# Fitting a minibinder to a DUF5062 protein

The starting design is a 67-residue helical minibinder that lays its third helix against a DUF5062 domain-containing protein from Alteromonadaceae.

Target sequence: MKKLKNEQQLLKMAISVGETYAKNRGYDGFSQTMGQKEKVEIIYRLLVNDKLITALGNDSEDLLSMKHRLAVWIKNKLPANHALLK

Starting design: MNEANMTLREFRRWVRRRARRAGMSRRQLRRFLRNATRSVRSGSGTVEAYALTFRLFIEPPLRRRLQ

Computed backbone of the complex, before any changes:
């Protein structure tokens, strides 16, 4: 698994956008005390369920791989001139 | 004006313009803007995250229905 340029920043963006997406479609299970691990898992599952990303293989669904998949997801959606893609 | 640099007031105007062009219902638009405004004011969300969510996931399906 290759790391992306700005991957931590892309992951933070992906979590923010994914949480916003989930809330907008009616999900209300995020709490202010919820850690990044739980948010990543919820967002990952939602994006797979909505067919916005392809699921990892069953033996590859560890937290680091989920984080990477979310970072890749948002990288591929951002405008080409976005600061995080330079 | 891009998603990274809008104030909340600019964001609300930007969404209304795009929602009108995309044929978004008034109820759906009010719900989206209320949720975004509440989240940004409380600090739980950002204008950029809501603008990207709208542009990438809400607007495209609406525009496809107009074609």
């Amino acid at each position: 698994m290759k790391k992306l340029k700005n991957e931590q920043q892309l992951l933070k963006m992906a979590i923010s956008v994914g949480e916003t997406y989930a809330k907008n479609r009616g999900y209300d299970g995020f709490s202010q005390t919820m850690g990044q691990k739980e948010k990543v898992e919820i967002i990952y599952r939602l994006l797979v369920n909505d067919k916005l990303i392809t699921a990892l293989g069953n033996d590859s669904e560890d937290l680091l791989s989920m984080k990477h998949r979310l970072a890749v997801w948002i990288k591929n959606k951002l405008p080409a001139n976005h600061a995080l893609l330079k | 004006m891009n998603e990274a640099n809008m104030t909340l007031r600019e964001f609300r105007r930007w969404v209304r313009r795009r929602a009108r062009r995309a044929g978004m219902s008034r109820r759906q638009l009010r719900r989206f803007l209320r949720n975004a405004t509440r989240s940004v004011r409380s600090g739980s969300g950002t204008v950029e995250a809501y603008a990207l969510t709208f542009r990438l996931f809400i607007e495209p399906p609406l525009r496809r229905r107009l074609q």

Along that helix, binder Glu48 rests on target Met13 and hydrogen-bonds to His82. Binder Ala49 meets target Ser16 and Val17, Tyr50 meets target Thr20, and Thr53 lies against target Thr20 and Tyr21. Binder Leu52 nestles among target Met13, Val17 and Leu78, Leu56 leans on target Lys77, and Phe57 reaches the target's Tyr21, Leu52 and Trp73. From the second helix, binder Phe32 touches target Asn24.

All structures and outcomes here are computed predictions, not measurements. Each step makes one or more swaps in the parent sequence, meaning the best binder design so far.

## 1. Thr53Leu

How does Thr53Leu stack up against the parent sequence on predicted binding?

Far behind it. Threonine sits against target Thr20 and Tyr21, whereas the leucine variant cannot be placed reliably on the target. The larger side chain may not fit the interface as it stands, and the swap is dropped.

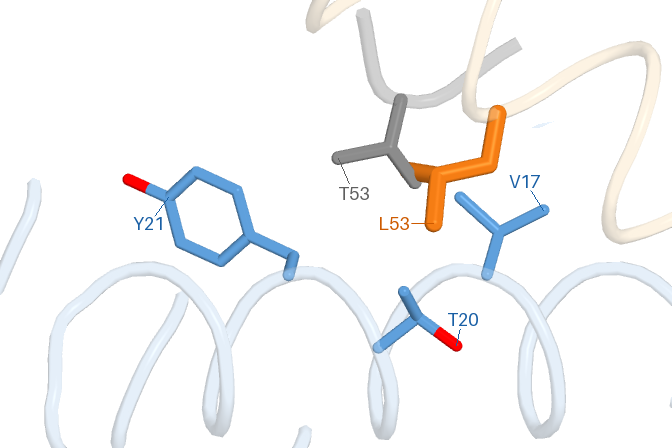
Thr53Leu beside target Val17, Thr20 and Tyr21, with the old side chain gray, the new one orange and target residues blue. Here and below, any dashes link polar atoms that lie close in one sampled model; some don't hold up in repeat predictions, and the text doesn't count them.

## 2. Thr46Tyr, Phe57Met and Ile58Thr

Are Thr46Tyr, Phe57Met and Ile58Thr a help, a hindrance or neither for modelled binding?

A large hindrance, so none is kept. Binder Thr46 and Ile58 only graze target Ser16 and Asn24, respectively, while Phe57 fills a hydrophobic patch. The variant has no dependable placement. Losing the ring beside target Tyr21 and Trp73 is a plausible cause, though the swaps are not separated.

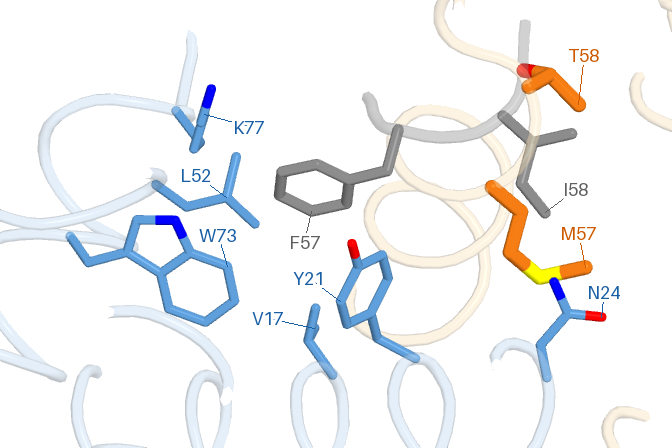
Phe57Met and Ile58Thr near target Tyr21, Asn24, Leu52 and Trp73.

## 3. Glu48Pro

What is the predicted effect of Glu48Pro on binding?

Strongly negative. Glutamate touches target Met13 and hydrogen-bonds to His82, but with proline no convincing complex emerges. Proline's side chain cannot make that bond and may also distort the start of the third helix. Glutamate stays.

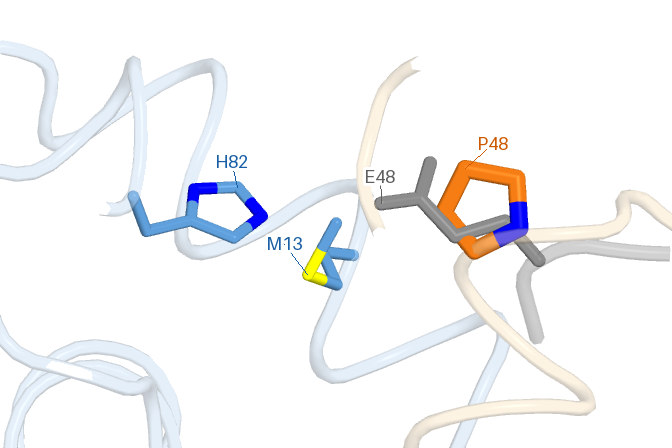
Glu48Pro with target Met13 and His82.

## 4. Phe32Tyr, Ala49Lys and Leu56Ile

Imagine the parent sequence with Phe32Tyr, Ala49Lys and Leu56Ile. How would its predicted affinity compare?

It would be much lower, and the set is discarded. In the parent, Phe32 meets target Asn24, Ala49 meets target Ser16 and Val17, and Leu56 meets target Lys77. The variant's position is too uncertain to assign contacts. A long, charged lysine may crowd the space alanine occupies, but it is not tested alone.

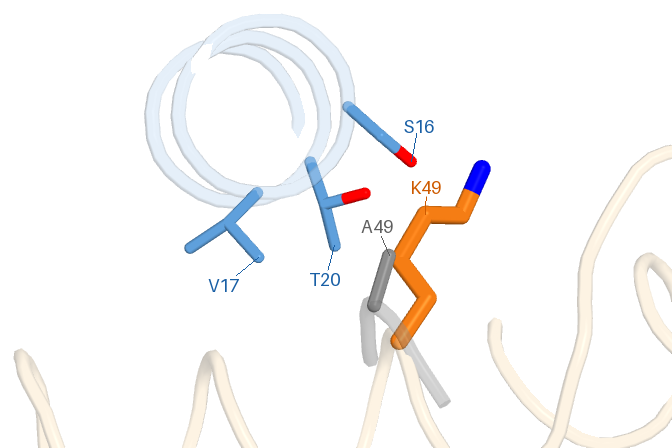
Ala49Lys facing target Ser16, Val17 and Thr20.

## 5. Glu3Leu, Arg21Glu and Leu56Ile

Where does a variant with Glu3Leu, Arg21Glu and Leu56Ile stand against the parent sequence on computed binding?

Ahead of it, and all three swaps carry forward. Binder position 3, previously without a lasting contact, now brushes target Pro79. Position 21 stays out of the interface, and isoleucine at 56 rests on target Lys77 as leucine did. Elsewhere, binder Phe57 gains target Leu47 and Ala49 loses target Val17. These small shifts do not reveal which swap helps.

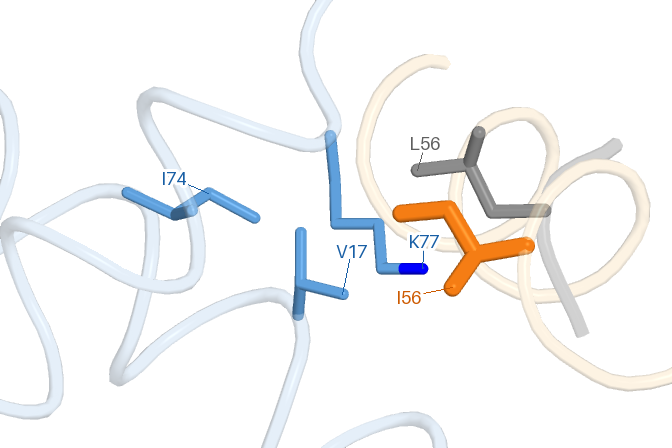
Leu56Ile among target Val17, Ile74 and Lys77.

## 6. Thr53Leu

On this updated parent sequence, is Thr53Leu expected to help binding, hinder it or do neither?

To hinder it, so threonine stays. Leucine keeps the contacts with target Thr20 and Tyr21 and extends to Asn24. Meanwhile, binder Phe32 loses its hold on that asparagine, and Phe57 loses target Leu47. In this setting, leucine's extra reach seems to come at its neighbors' expense.

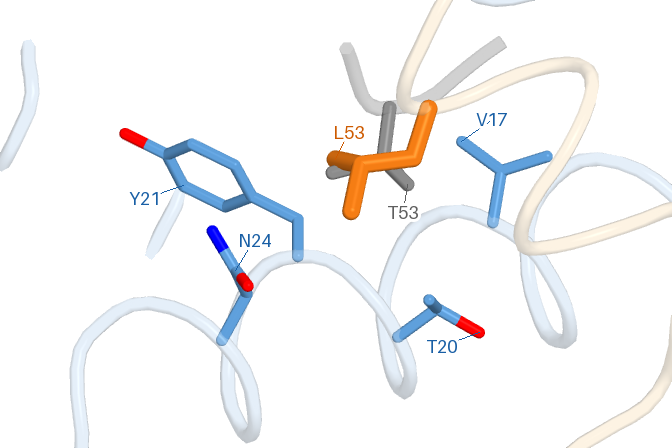
Thr53Leu alongside target Val17, Thr20, Tyr21 and Asn24.

## 7. Leu3Tyr, Phe32Asp and Phe57His

What effect do Leu3Tyr, Phe32Asp and Phe57His have on modelled binding?

A very negative one, and the parent sequence stands. Before the swaps, Leu3 skims target Pro79, Phe32 touches target Asn24, and Phe57 sits among target Tyr21, Leu47, Leu52 and Trp73. Afterward, the binder has no trustworthy position. Replacing both phenylalanines with polar residues probably costs hydrophobic packing, though no single swap can be blamed.

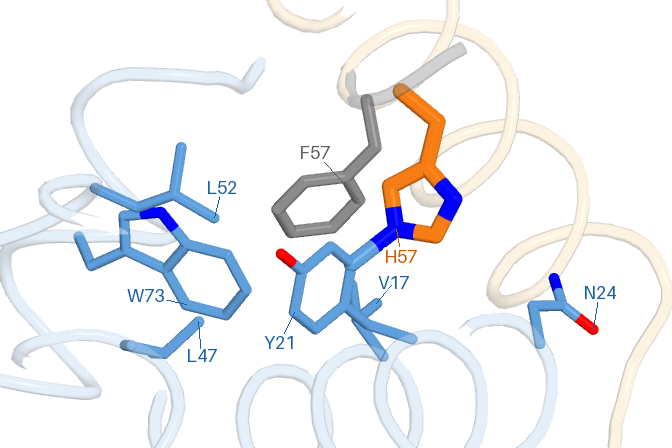
Phe57His amid target Tyr21, Leu47, Leu52 and Trp73.

## 8. Ala49Asn

Suppose the binder differs from the parent sequence only by Ala49Asn. What happens to its expected affinity?

It falls sharply. Alanine's methyl group lies against target Ser16, while the asparagine variant finds no reliable fit. This lone swap suggests that there is little room here, or little tolerance for a polar amide. Alanine is retained.

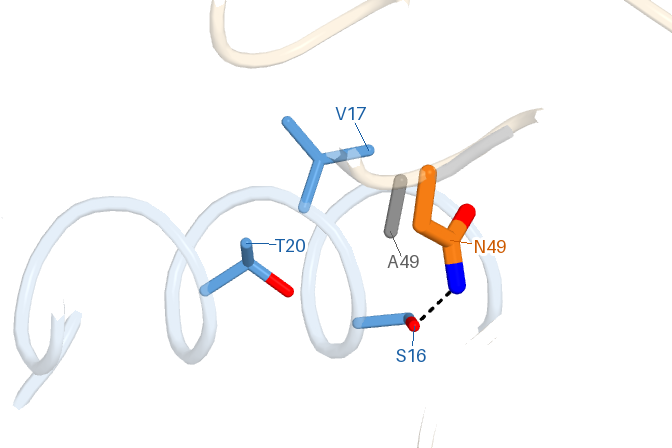
Ala49Asn opposite target Ser16, Val17 and Thr20.

## 9. Arg55Ser

How does Arg55Ser compare with the parent sequence on predicted binding?

It comes out ahead and is adopted. Arginine only grazes target Pro79, and serine makes no consistent contact, so the contacts do not explain the gain. One possibility is that a long, charged side chain is a burden beside the nonpolar proline.

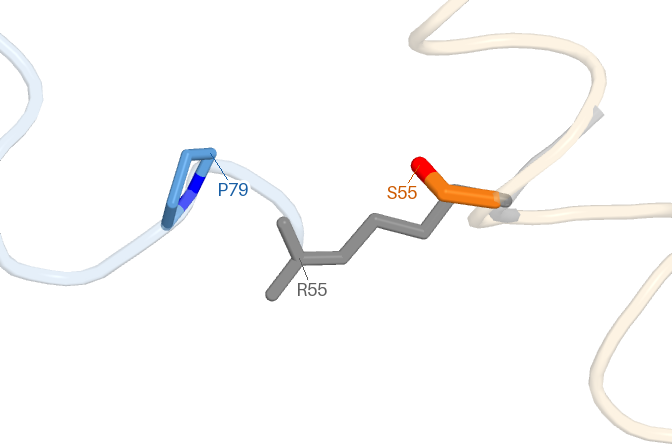
Arg55Ser near target Pro79.

## 10. Val40Ile, Thr53Leu and Ser55Tyr

What is the verdict on Val40Ile, Thr53Leu and Ser55Tyr for computed binding: help, hindrance or neither?

A large help, and the trio enters the parent sequence. Tyrosine settles on target Pro79, which serine did not engage, and aromatic rings often pair well with proline. Leucine at 53 adds target Asn24 to threonine's contacts with Thr20 and Tyr21. Binder position 40 has no regular target contact before or after.

Since Thr53Leu alone is unfavorable in steps 1 and 6, its value may depend on the surrounding residues. The credit belongs to the combination.

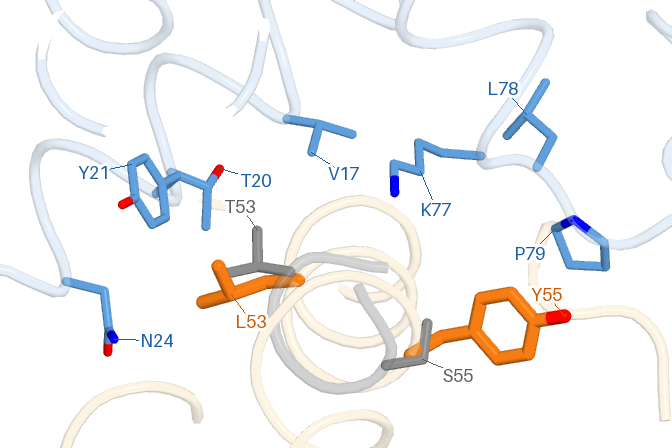
Thr53Leu and Ser55Tyr with target Thr20, Tyr21, Asn24 and Pro79.

## 11. Glu48Asp, Tyr50Phe and Leu53Ala

In brief, how do Glu48Asp, Tyr50Phe and Leu53Ala affect predicted binding?

Very negatively, so all are rejected. Each trims a side chain that touches the target, and no credible docking remains. Aspartate may fall short of target His82, phenylalanine lacks the hydroxyl of the tyrosine on target Thr20, and alanine is unlikely to span target Thr20, Tyr21 and Asn24. Any of these could contribute.

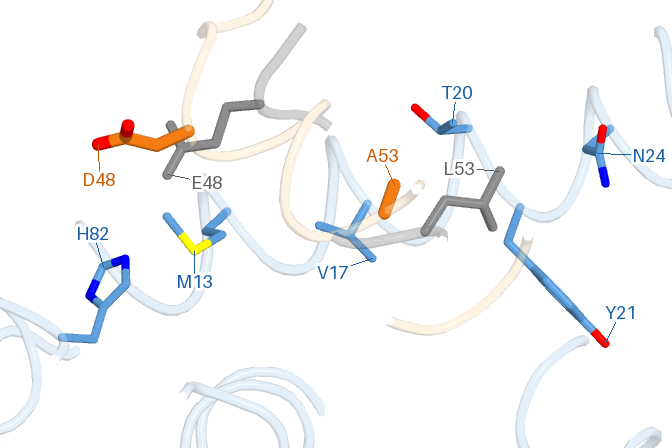
Leu53Ala and Glu48Asp with target Met13, Thr20, Tyr21, Asn24 and His82.

## 12. Leu53Gln

Picture the parent sequence with only Leu53Gln changed. How would its modelled affinity compare?

It would be far lower. Glutamine still touches target Thr20 and Tyr21 but gives up Asn24. Binder Ala49, which by now rests on target Thr20, loses that contact too. Glutamine is roughly leucine's size, so this parent appears to depend on leucine's nonpolar, branched side chain, which is kept.

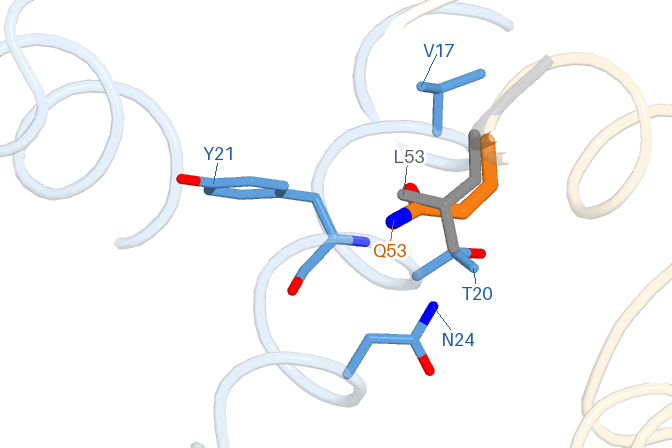
Leu53Gln against target Val17, Thr20, Tyr21 and Asn24.

## 13. Tyr55Phe

How does Tyr55Phe stack up against the parent sequence on expected binding?

Roughly level. Either ring lies on target Pro79, and in the variant binder Leu52 also reaches that proline. The hydroxyl therefore seems dispensable, with the ring supplying the contact. Without a clear gain, the parent keeps tyrosine.

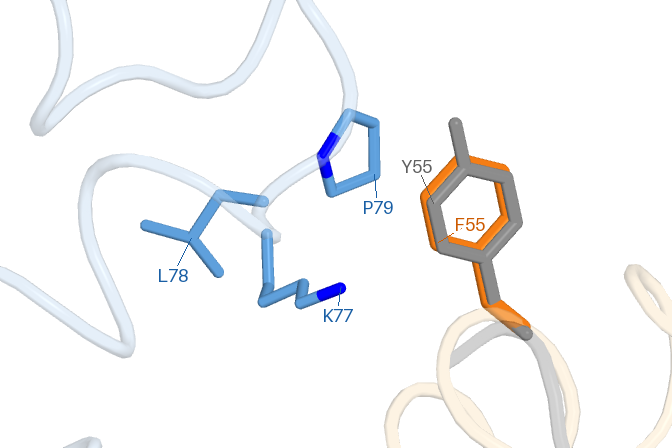
Tyr55Phe beside target Lys77, Leu78 and Pro79.

## 14. Ala49Leu, Tyr50His and Ile56Tyr

Do Ala49Leu, Tyr50His and Ile56Tyr help or hinder predicted binding, if either?

They hinder it greatly and are left behind. The parent's Ala49 and Tyr50 both meet target Thr20, and Ile56 meets target Lys77. The variant cannot be positioned with any certainty. Added bulk at 49 or 56 may push the helix away, although histidine at 50 could also matter.

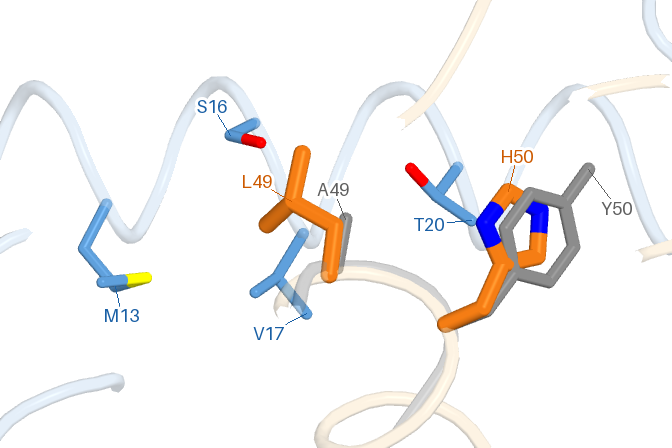
Ala49Leu and Tyr50His, laid onto the earlier design's pose, near target Met13, Ser16, Val17 and Thr20.

## 15. Gly23Arg, Glu48Ala and Phe54Trp

What is the computed effect of Gly23Arg, Glu48Ala and Phe54Trp on binding?

Strongly negative, leaving the parent sequence unchanged. Alanine at 48 loses both the packing against target Met13 and the hydrogen bond to His82. Binder positions 23 and 54 have no persistent target contact in either version. That makes the missing glutamate the likeliest cause, though the other swaps could disturb the binder's fold.

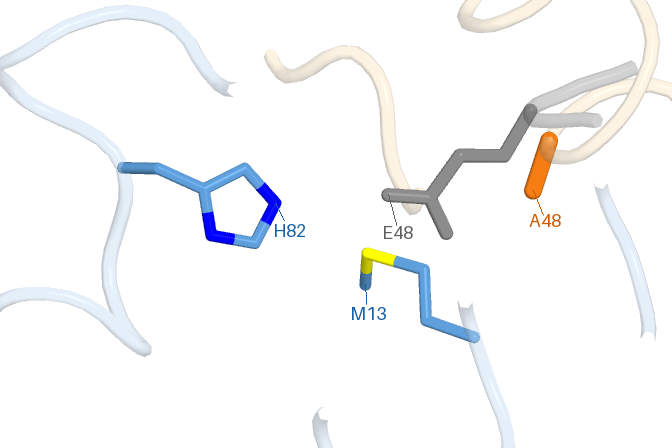
Glu48Ala by target Met13 and His82.

## 16. Ala49Arg, Tyr50Asn and Tyr55Leu

If the parent sequence takes Ala49Arg, Tyr50Asn and Tyr55Leu, where does its predicted affinity land?

Much lower, so these swaps go no further. Binder Ala49 and Tyr50 lie on target Thr20 and Tyr55 covers target Pro79, but the variant yields no well-defined complex. Arginine may be too large for position 49, and two aromatic contact surfaces vanish at the same time.

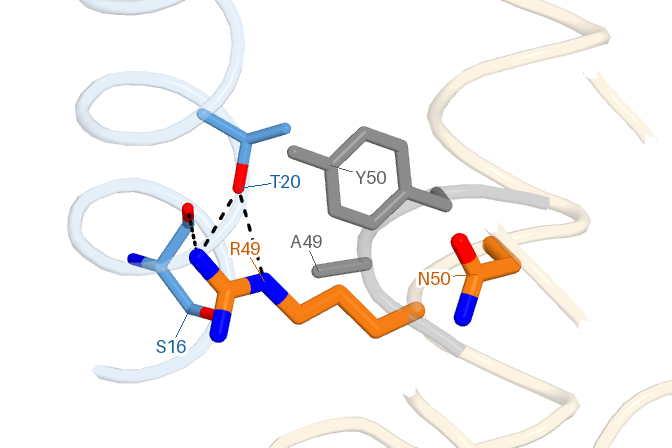
Ala49Arg and Tyr50Asn next to target Ser16 and Thr20.

## 17. Ala49Asp, Leu52Phe and Phe57Asp

How does a variant with Ala49Asp, Leu52Phe and Phe57Asp fare against the parent sequence on modelled binding?

It falls far behind and is not kept. In the parent, Ala49 touches target Thr20, binder Leu52 fits among target Met13, Val17 and Leu78, and Phe57 meets target Tyr21, Leu52 and Trp73. No reliable arrangement survives the swaps. Burying charged aspartates is probably costly, and a ring at 52 may crowd its pocket, but these effects cannot be separated.

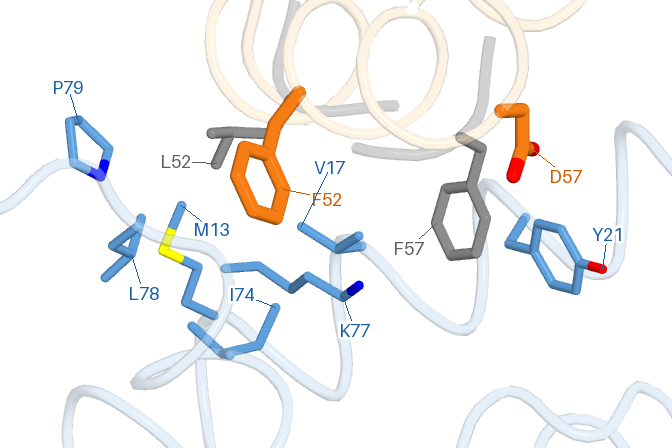
Leu52Phe and Phe57Asp with target Met13, Val17, Tyr21 and Leu78.

## Which design comes out best?

The design from step 10 does, with predicted binding far better than the start and a confidently modelled interface. It differs from the starting design by Glu3Leu, Arg21Glu, Val40Ile, Thr53Leu, Arg55Tyr and Leu56Ile.

Final design: MNLANMTLREFRRWVRRRAREAGMSRRQLRRFLRNATRSIRSGSGTVEAYALLFYIFIEPPLRRRLQ

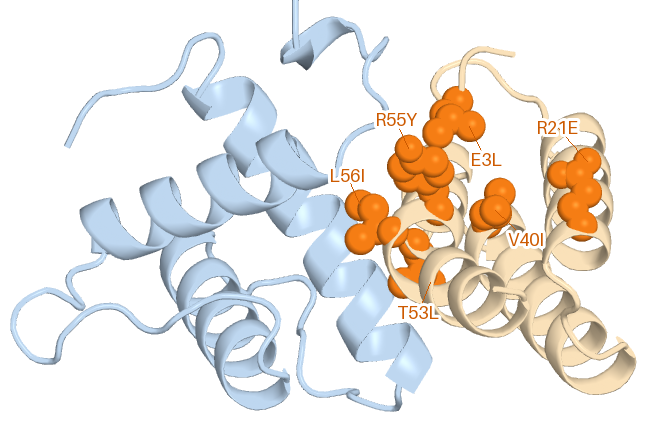
The whole final complex, with the target pale blue, the binder pale orange and side chains that differ from the start as orange spheres.

## What does this target want from a binder?

The predictions favor a largely hydrophobic face on the binder's third helix, with glutamate at 48 to lie on target Met13 and hydrogen-bond to His82. Next to it they favor a small alanine at 49. Every variant with something larger there fares much worse, although only asparagine is tried alone.

At 55, tyrosine and phenylalanine serve about equally against target Pro79. Leucine at 53 spans target Thr20, Tyr21 and Asn24, but it is favored only in the design that also carries Ile40 and Tyr55. Binder Tyr50 on target Thr20, binder Leu52 in its nonpolar pocket, Ile56 along target Lys77, and Phe57 against target Tyr21 and Trp73 complete the face. Support for these four comes from contacts and combined swaps only.

The predictions argue against proline or shorter side chains at 48, bulk at 49, glutamine in place of leucine at 53, and combinations that replace Phe57 or put charge into the hydrophobic contacts.